The binder covers a highly charged face of the target, a DUF7698 domain-containing protein from Eubacteriales. Helices supply many of the acidic and basic side chains there, and neighboring loops add further charges and several aromatic rings. The binder is a two-helix minibinder of 73 residues.

Target sequence: MKNHFEALYQRHTELKARFQTAKAANDTEAMEQVRAERKALDESIEAEGSAFARIYDLYESAKDRGNEHIDICECYDYRDEGSLITCLRELGIEAFTFSSRWSSAVESAWTFTKLGCTLMGMVEINSQTTNWDGDGYEKCHAYLFKIQ

Starting binder: GLEGLTPEDLKILAEMRAKREVLWLARKEARRVRDEGDASPEEVQQAAREAVARARKALDDFQEREAAELLGR

Modelled complex:
Amino acid sequence: MKNHFEALYQRHTELKARFQTAKAANDTEAMEQVRAERKALDESIEAEGSAFARIYDLYESAKDRGNEHIDICECYDYRDEGSLITCLRELGIEAFTFSSRWSSAVESAWTFTKLGCTLMGMVEINSQTTNWDGDGYEKCHAYLFKIQ
Amino acid sequence: GLEGLTPEDLKILAEMRAKREVLWLARKEARRVRDEGDASPEEVQQAAREAVARARKALDDFQEREAAELLGR
């Protein structure tokens, strides 16, 4: 399952590179073919299921931002931590970070431990917010959890 | 779980989920447009960025105004 995410990300990366090559050559037919393949790929990800598609989005975001782990933040359903952890286990994901600005973060962190995750500590990650210069991301703090 | 949540709490959770869906879709479109670079018109690129900003603000505002007590429990 983790290798599946890596394969999907690699395909997105390859499509992006093919688009740039077609664009540089002014090859509009090739550009449209890449658009169609991108659309089909995105549709296949959606067809795996909503939870799969959302976790893949977090994976892609982590790869783009240079984070070592996916960050479970505004993209999980509050009070549904059990479903999230079950899905992560099925996907073979062994660790995640959790960043939240809400006081409910304390309750969620406790719930993750009751679901079998181990709190490893606090780490610094790249957030969704671009920094002032636009060449990177603002740092934020997140709890690091291992999934048993 | 959902135990101990009132019908009003469940409505708040459903609305948060709906707003997250809008944000998620906006982010996917913005990523697609960004990946095309200058092959997408600048007004299309700007509209995609603005859609993400509107969706994020809507979610943040809803959480602060309508969901703050629930999220603090």

Every structure here is computed, and every effect comes from a model's assessment of the predicted interface, with nothing measured. Each step mutates the incumbent, the best binder so far, and is judged against it.

Step 1. The binder's L13 packs against target Y78, and its R73 sits near a like charge, target R79. Is the pair L13K and R73E likely to harm binding?

Result: Yes, it is predicted to be harmful. Neither new residue holds a steady contact, and binder R17 loses its salt bridge to target D77. Relieving the repulsion apparently fails to repay these losses.

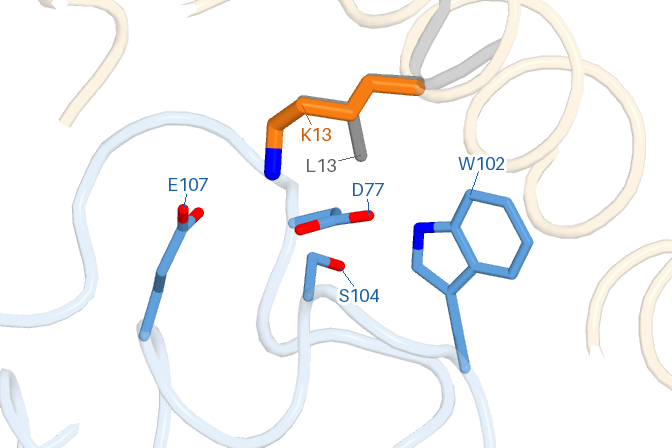
L13K near target D77, W102 and S104, old binder overlaid on the new pose; close-ups show old side chains gray, new ones orange and target residues blue. In every panel, a dashed line is a polar contact in that particular model; a bond that most other predictions lack is treated as absent in the text.

Step 2. Binder E21 forms a salt bridge with target R54. Binder E36 packs on target F19, bridges to R35 and makes a backbone hydrogen bond with K23. Do E21R and E36S together weaken or strengthen binding?

Result: They greatly weaken predicted binding, leaving no reliable pose. Both remove an acid paired with a target arginine, so either could be responsible.

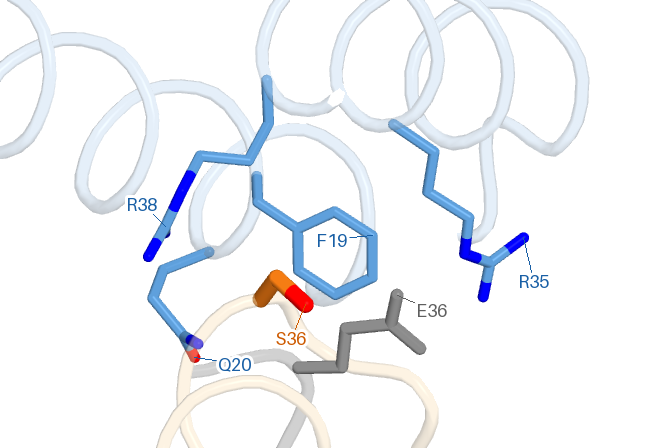
E36S beside target F19, Q20, R35 and R38.

Step 3. The binder's loop residue L5 rests on target R79, and R27, in its first helix, pairs with target D57. Would it bind better or worse after L5Q and R27S?

Result: Worse, the prediction says. Q5 only grazes target R79, S27 finds no lasting partner, and binder R34 loses its bridge to target D64. Serine is probably too short to replace arginine here.

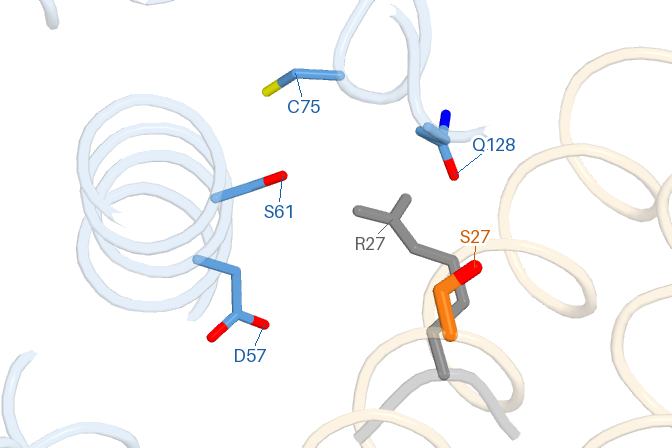
R27S with target D57, S61, C75 and Q128.

Step 4. Binder L71, in the second helix, packs against target Y78 and S104. Would L71T, combined with R27H at the bridge to target D57, hurt the binder's grip?

Result: Yes, the modelled grip weakens, and the binder cannot be placed with confidence. Histidine is mostly uncharged and threonine offers less nonpolar surface, so both may contribute.

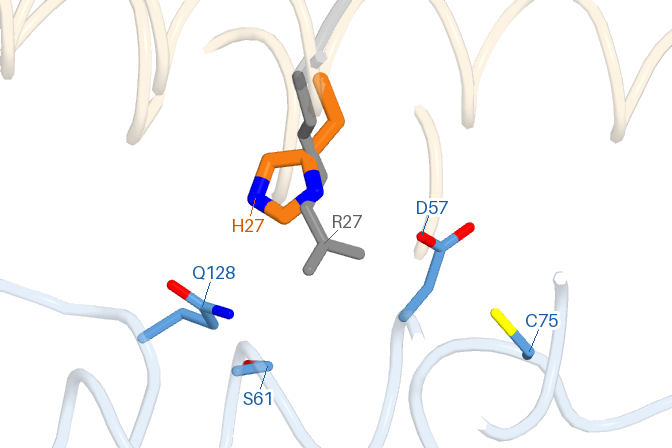
R27H with target D57, S61, C75 and Q128.

Step 5. Binder L2 only brushes target R79, while E36 engages target F19, K23 and R35. Would a variant with L2E and E36S bind less well than the incumbent?

Result: Yes, far less well in the prediction, with no dependable pose. E36S has now appeared in two large declines, which casts suspicion on it without isolating it.

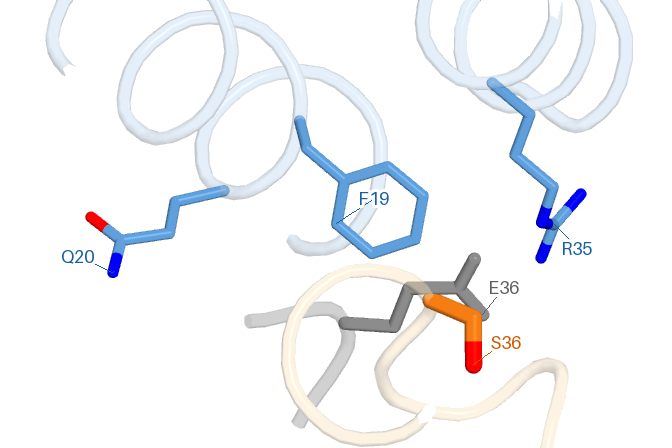
E36S beside target F19, Q20 and R35.

Step 6. Binder L70 packs against target Y78. Is L70I likely to harm binding?

Result: No, it is likely neutral, and the incumbent stays. I70 makes a backbone hydrogen bond with target Y78, and binder L59 gains packing on target W102. The similarly sized nonpolar side chain seems an even trade.

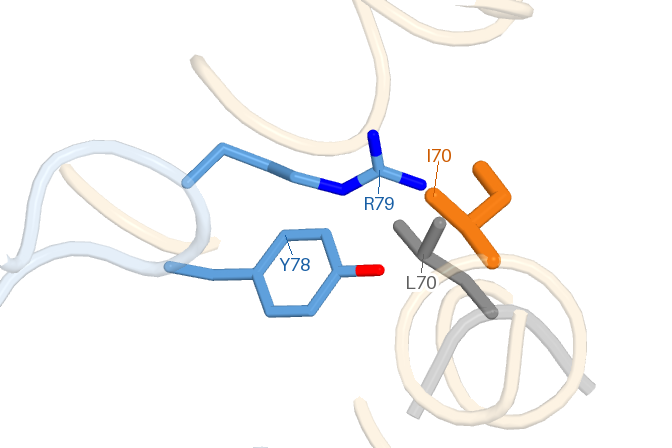
L70I beside target Y78 and R79.

Step 7. Binder R20 hydrogen-bonds to the backbone of target E74 and bridges to D77, while binder R27 pairs with target D57. Do R20K and R27Y weaken or strengthen binding?

Result: Predicted binding weakens sharply, and no trustworthy pose emerges. Lysine keeps the charge at 20, so the charge lost at 27 is a plausible cause, though unproven.

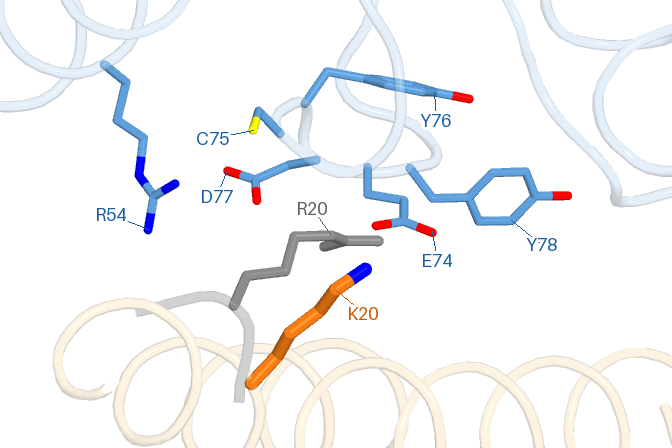
R20K overlaid on the earlier pose, near target R54, E74 and D77.

Step 8. Would the binder bind better or worse after R27H alone, which replaces the arginine bridging to target D57?

Result: Much worse, by prediction, with the pose unresolved. This isolates position 27, where histidine presumably lacks the reach and charge for the salt bridge. Why the decline is larger than with L71T alongside is unexplained.

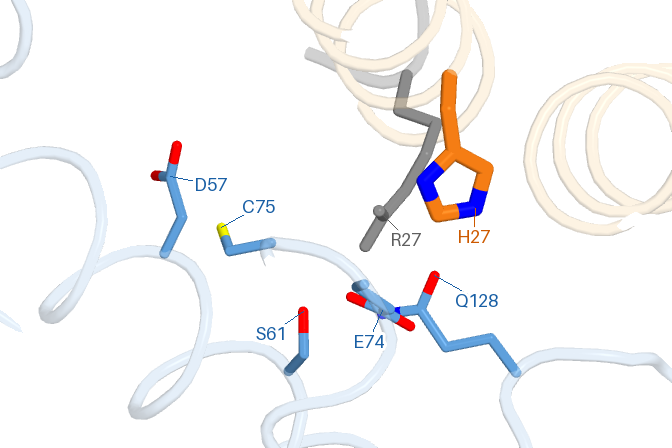
R27H among target D57, S61, E74 and Q128.

Step 9. Binder E21 pairs with target R54, and the binder's loop residue G37 lies at the fringe of target K23. Would E21Y with G37Q hurt the grip?

Result: Yes, the computed grip weakens greatly, and the placement becomes uncertain. Tyrosine cannot form the salt bridge, and losing glycine may also strain the turn between the helices.

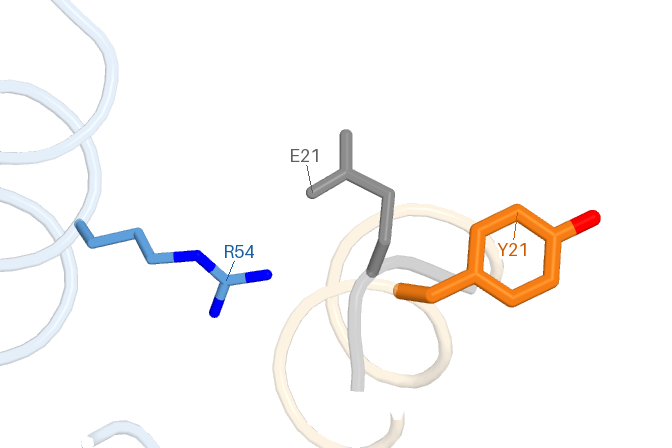
E21Y overlaid on the earlier pose, beside target R54.

Step 10. Binder L2 makes only glancing contact with target R79. Would the L2I variant bind less well than the incumbent?

Result: No, it is expected to bind about as well, and is not kept. I2 is just as peripheral, which probably explains the tolerance.

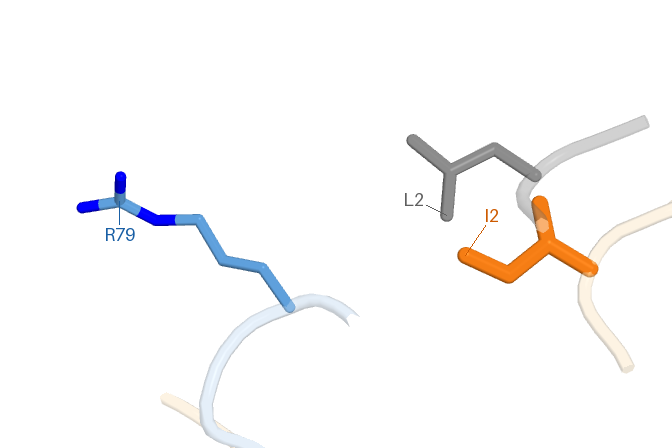
L2I near target R79.

Step 11. Binder R20 holds target E74 and D77, and binder E36 meets target F19, K23 and R35. Is reversing both charges, with R20E and E36R, likely to be harmful?

Result: Yes, severely so in the model, which finds no convincing pose. Each new residue would face its own charge, making repulsion a likely cause.

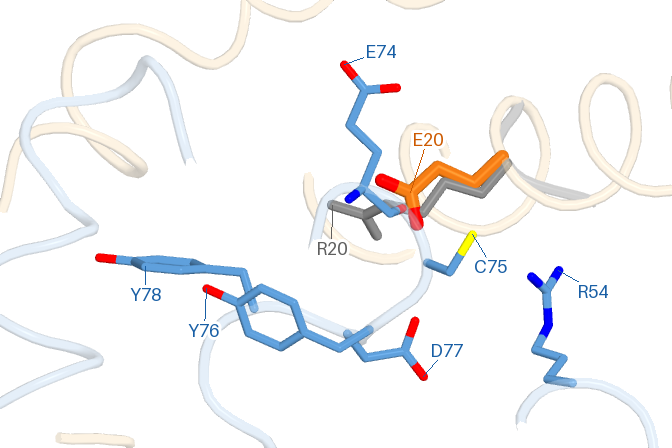
R20E overlaid on the earlier pose, near target R54, E74 and D77.

Step 12. Binder L2 skims target R79, and binder R20 contacts the target's E74 backbone and D77. Do L2Y and R20Q weaken or strengthen binding?

Result: They strengthen predicted binding, and both enter the incumbent. Q20 hydrogen-bonds to target R54 and the Y76 backbone, and packs on E74 and C75. Y2 hardly touches target D80, while binder D9 gains a bridge to target R79. A neutral amide may suit a site flanked by both charges, though the two mutations cannot be credited separately.

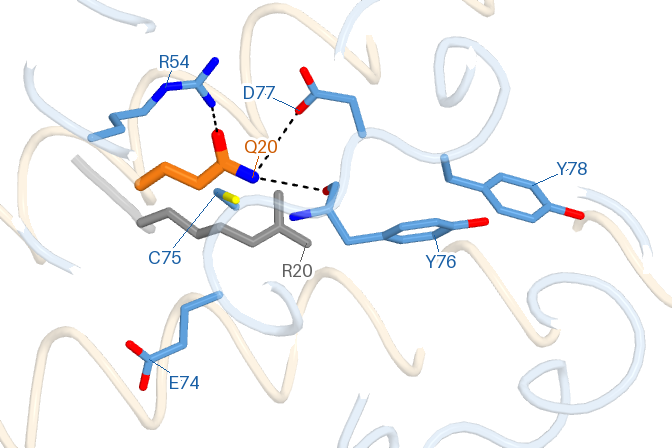
R20Q among target R54, E74, C75 and Y76.

Step 13. Binder E64, in the second helix, lightly touches target W102. Would the binder bind better or worse after E64Y?

Result: Far worse, the model suggests, with no settled pose. The ring may crowd the target's tryptophan, but so faint a contact explains little.

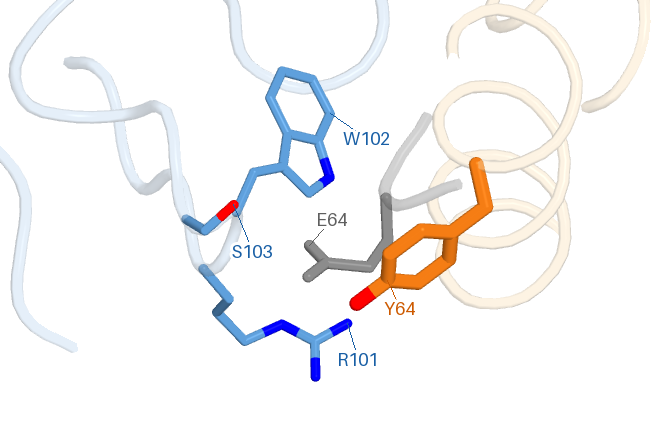
E64Y overlaid on the earlier pose, near target R101, W102 and S103.

Step 14. Binder R27 now packs on target D57 and bridges to both D57 and E74, while binder G37 grazes target Q20. Would R27N with G37Y hurt the grip?

Result: Yes, the predicted loss is large, and the pose is in doubt. Short, neutral asparagine is unlikely to span two acids, and tyrosine may disturb the turn.

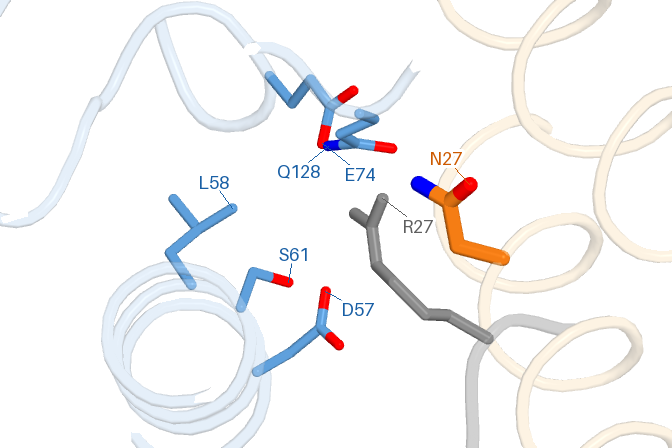
R27N overlaid on the earlier pose, near target D57, S61 and E74.

Step 15. Binder L25, in the first helix, scarcely reaches target E46. Would the L25K variant bind less well than the incumbent?

Result: No, it is predicted to bind better and becomes the incumbent. K25 scarcely reaches target E46 either, so contacts do not explain the gain. Longer-range attraction to the acid is one possibility.

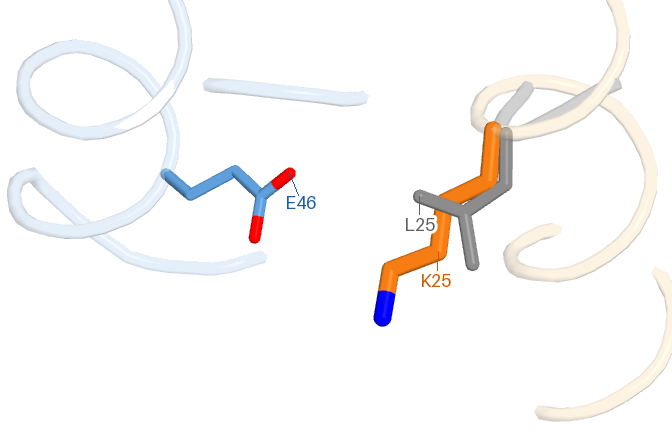
L25K near target E46.

Step 16. Binder L5 packs on target R79, and binder W24 lies across target E46, A53, R54 and D57. Is the pair L5F and W24R likely to harm binding?

Result: Yes, it is likely harmful. F5 keeps the packing, and R24 bridges to target E46 and D57. However, R24 no longer covers target A53, and binder R27 loses its own bridge to D57. The new charge pairs seem a poor substitute for the broad ring.

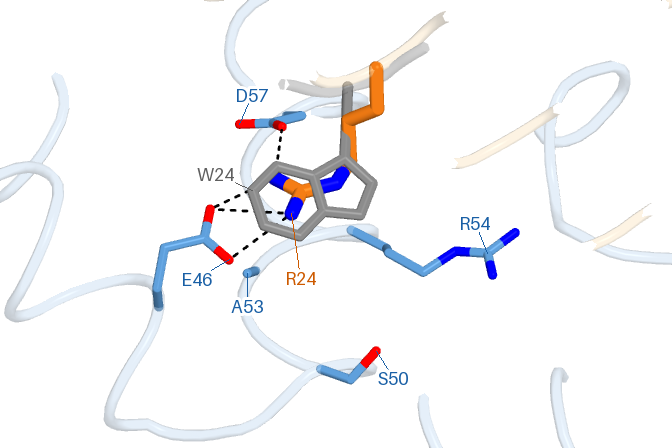
W24R against target E46, A53, R54 and D57.

Step 17. Binder L13 now packs on target D77 and D80. Binder Q20 hydrogen-bonds to target R54 and the E74 backbone, and packs on C75. Do L13V and Q20N weaken or strengthen binding?

Result: They weaken it greatly in the prediction. V13 retains only target D80, and N20 bonds instead to target D77 and the Y76 backbone. Each side chain is one carbon shorter, so lost reach may matter at either site.

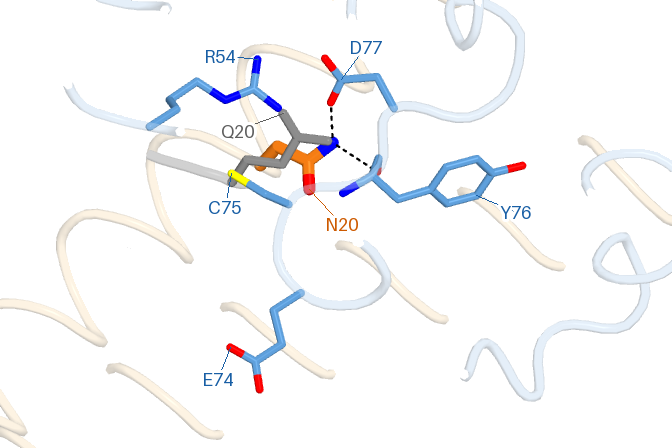
Q20N among target R54, E74, Y76 and D77.

Step 18. In the current incumbent, binder E64 packs against target W102. Would the binder bind better or worse after E64Y in this setting?

Result: Again far worse by prediction, with no credible pose. The repeat suggests that tyrosine's bulk, or the loss of the acid, is poorly tolerated here.

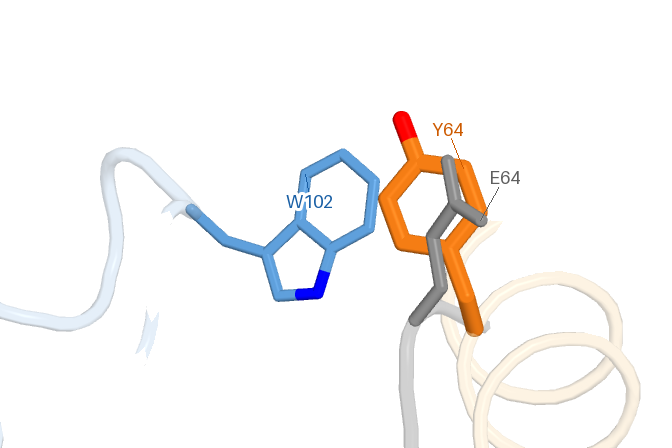
E64Y overlaid on the earlier pose, beside target W102.

Step 19. Binder W24 covers target E46, A53, R54 and D57. Would W24Y hurt the grip?

Result: Yes, modelled binding weakens. Y24 adds a hydrogen bond to target E46 but stops packing on R54. As with arginine here, a polar gain apparently cannot offset reduced coverage.

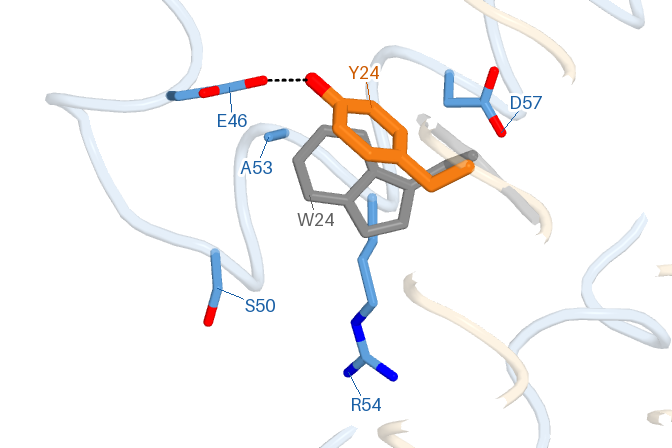
W24Y against target E46, A53, R54 and D57.

The best design is the incumbent from step 15, carrying L2Y, R20Q and L25K. It has a confidently modelled interface and is predicted to bind far better than the start.

Final binder: GYEGLTPEDLKILAEMRAKQEVLWKARKEARRVRDEGDASPEEVQQAAREAVARARKALDDFQEREAAELLGR

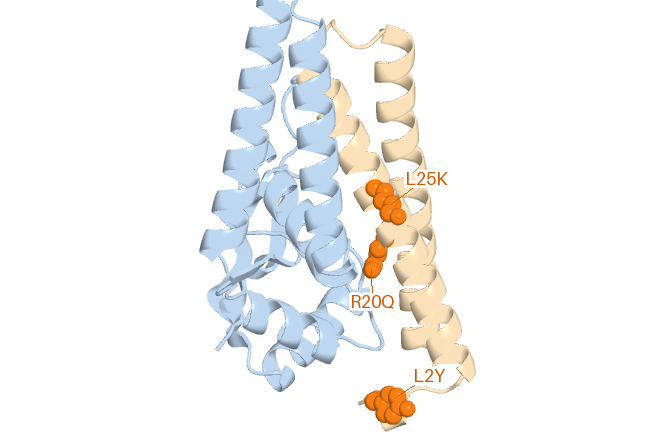
The final complex, with the target pale blue, the binder pale orange and side chains that differ from the start as orange spheres.

The predictions favor a binder whose first helix carries the interface. The clearest needs are tryptophan at 24, spread over target E46, A53, R54 and D57, and arginine at 27, reaching target D57 and E74. Lysine is preferred to leucine at 25. On evidence from paired mutations only, the models also favor glutamine at 20 between target R54 and the E74 backbone, leucine at 13, and glutamates at 21 and 36, the latter meeting target F19 and R35.

Binder positions 2 and 70 accept isoleucine for leucine with little predicted change. The predictions argue against shortening or neutralizing binder R27, shrinking the ring at 24, reversing charges in salt bridges, and placing tyrosine at 64 beside target W102.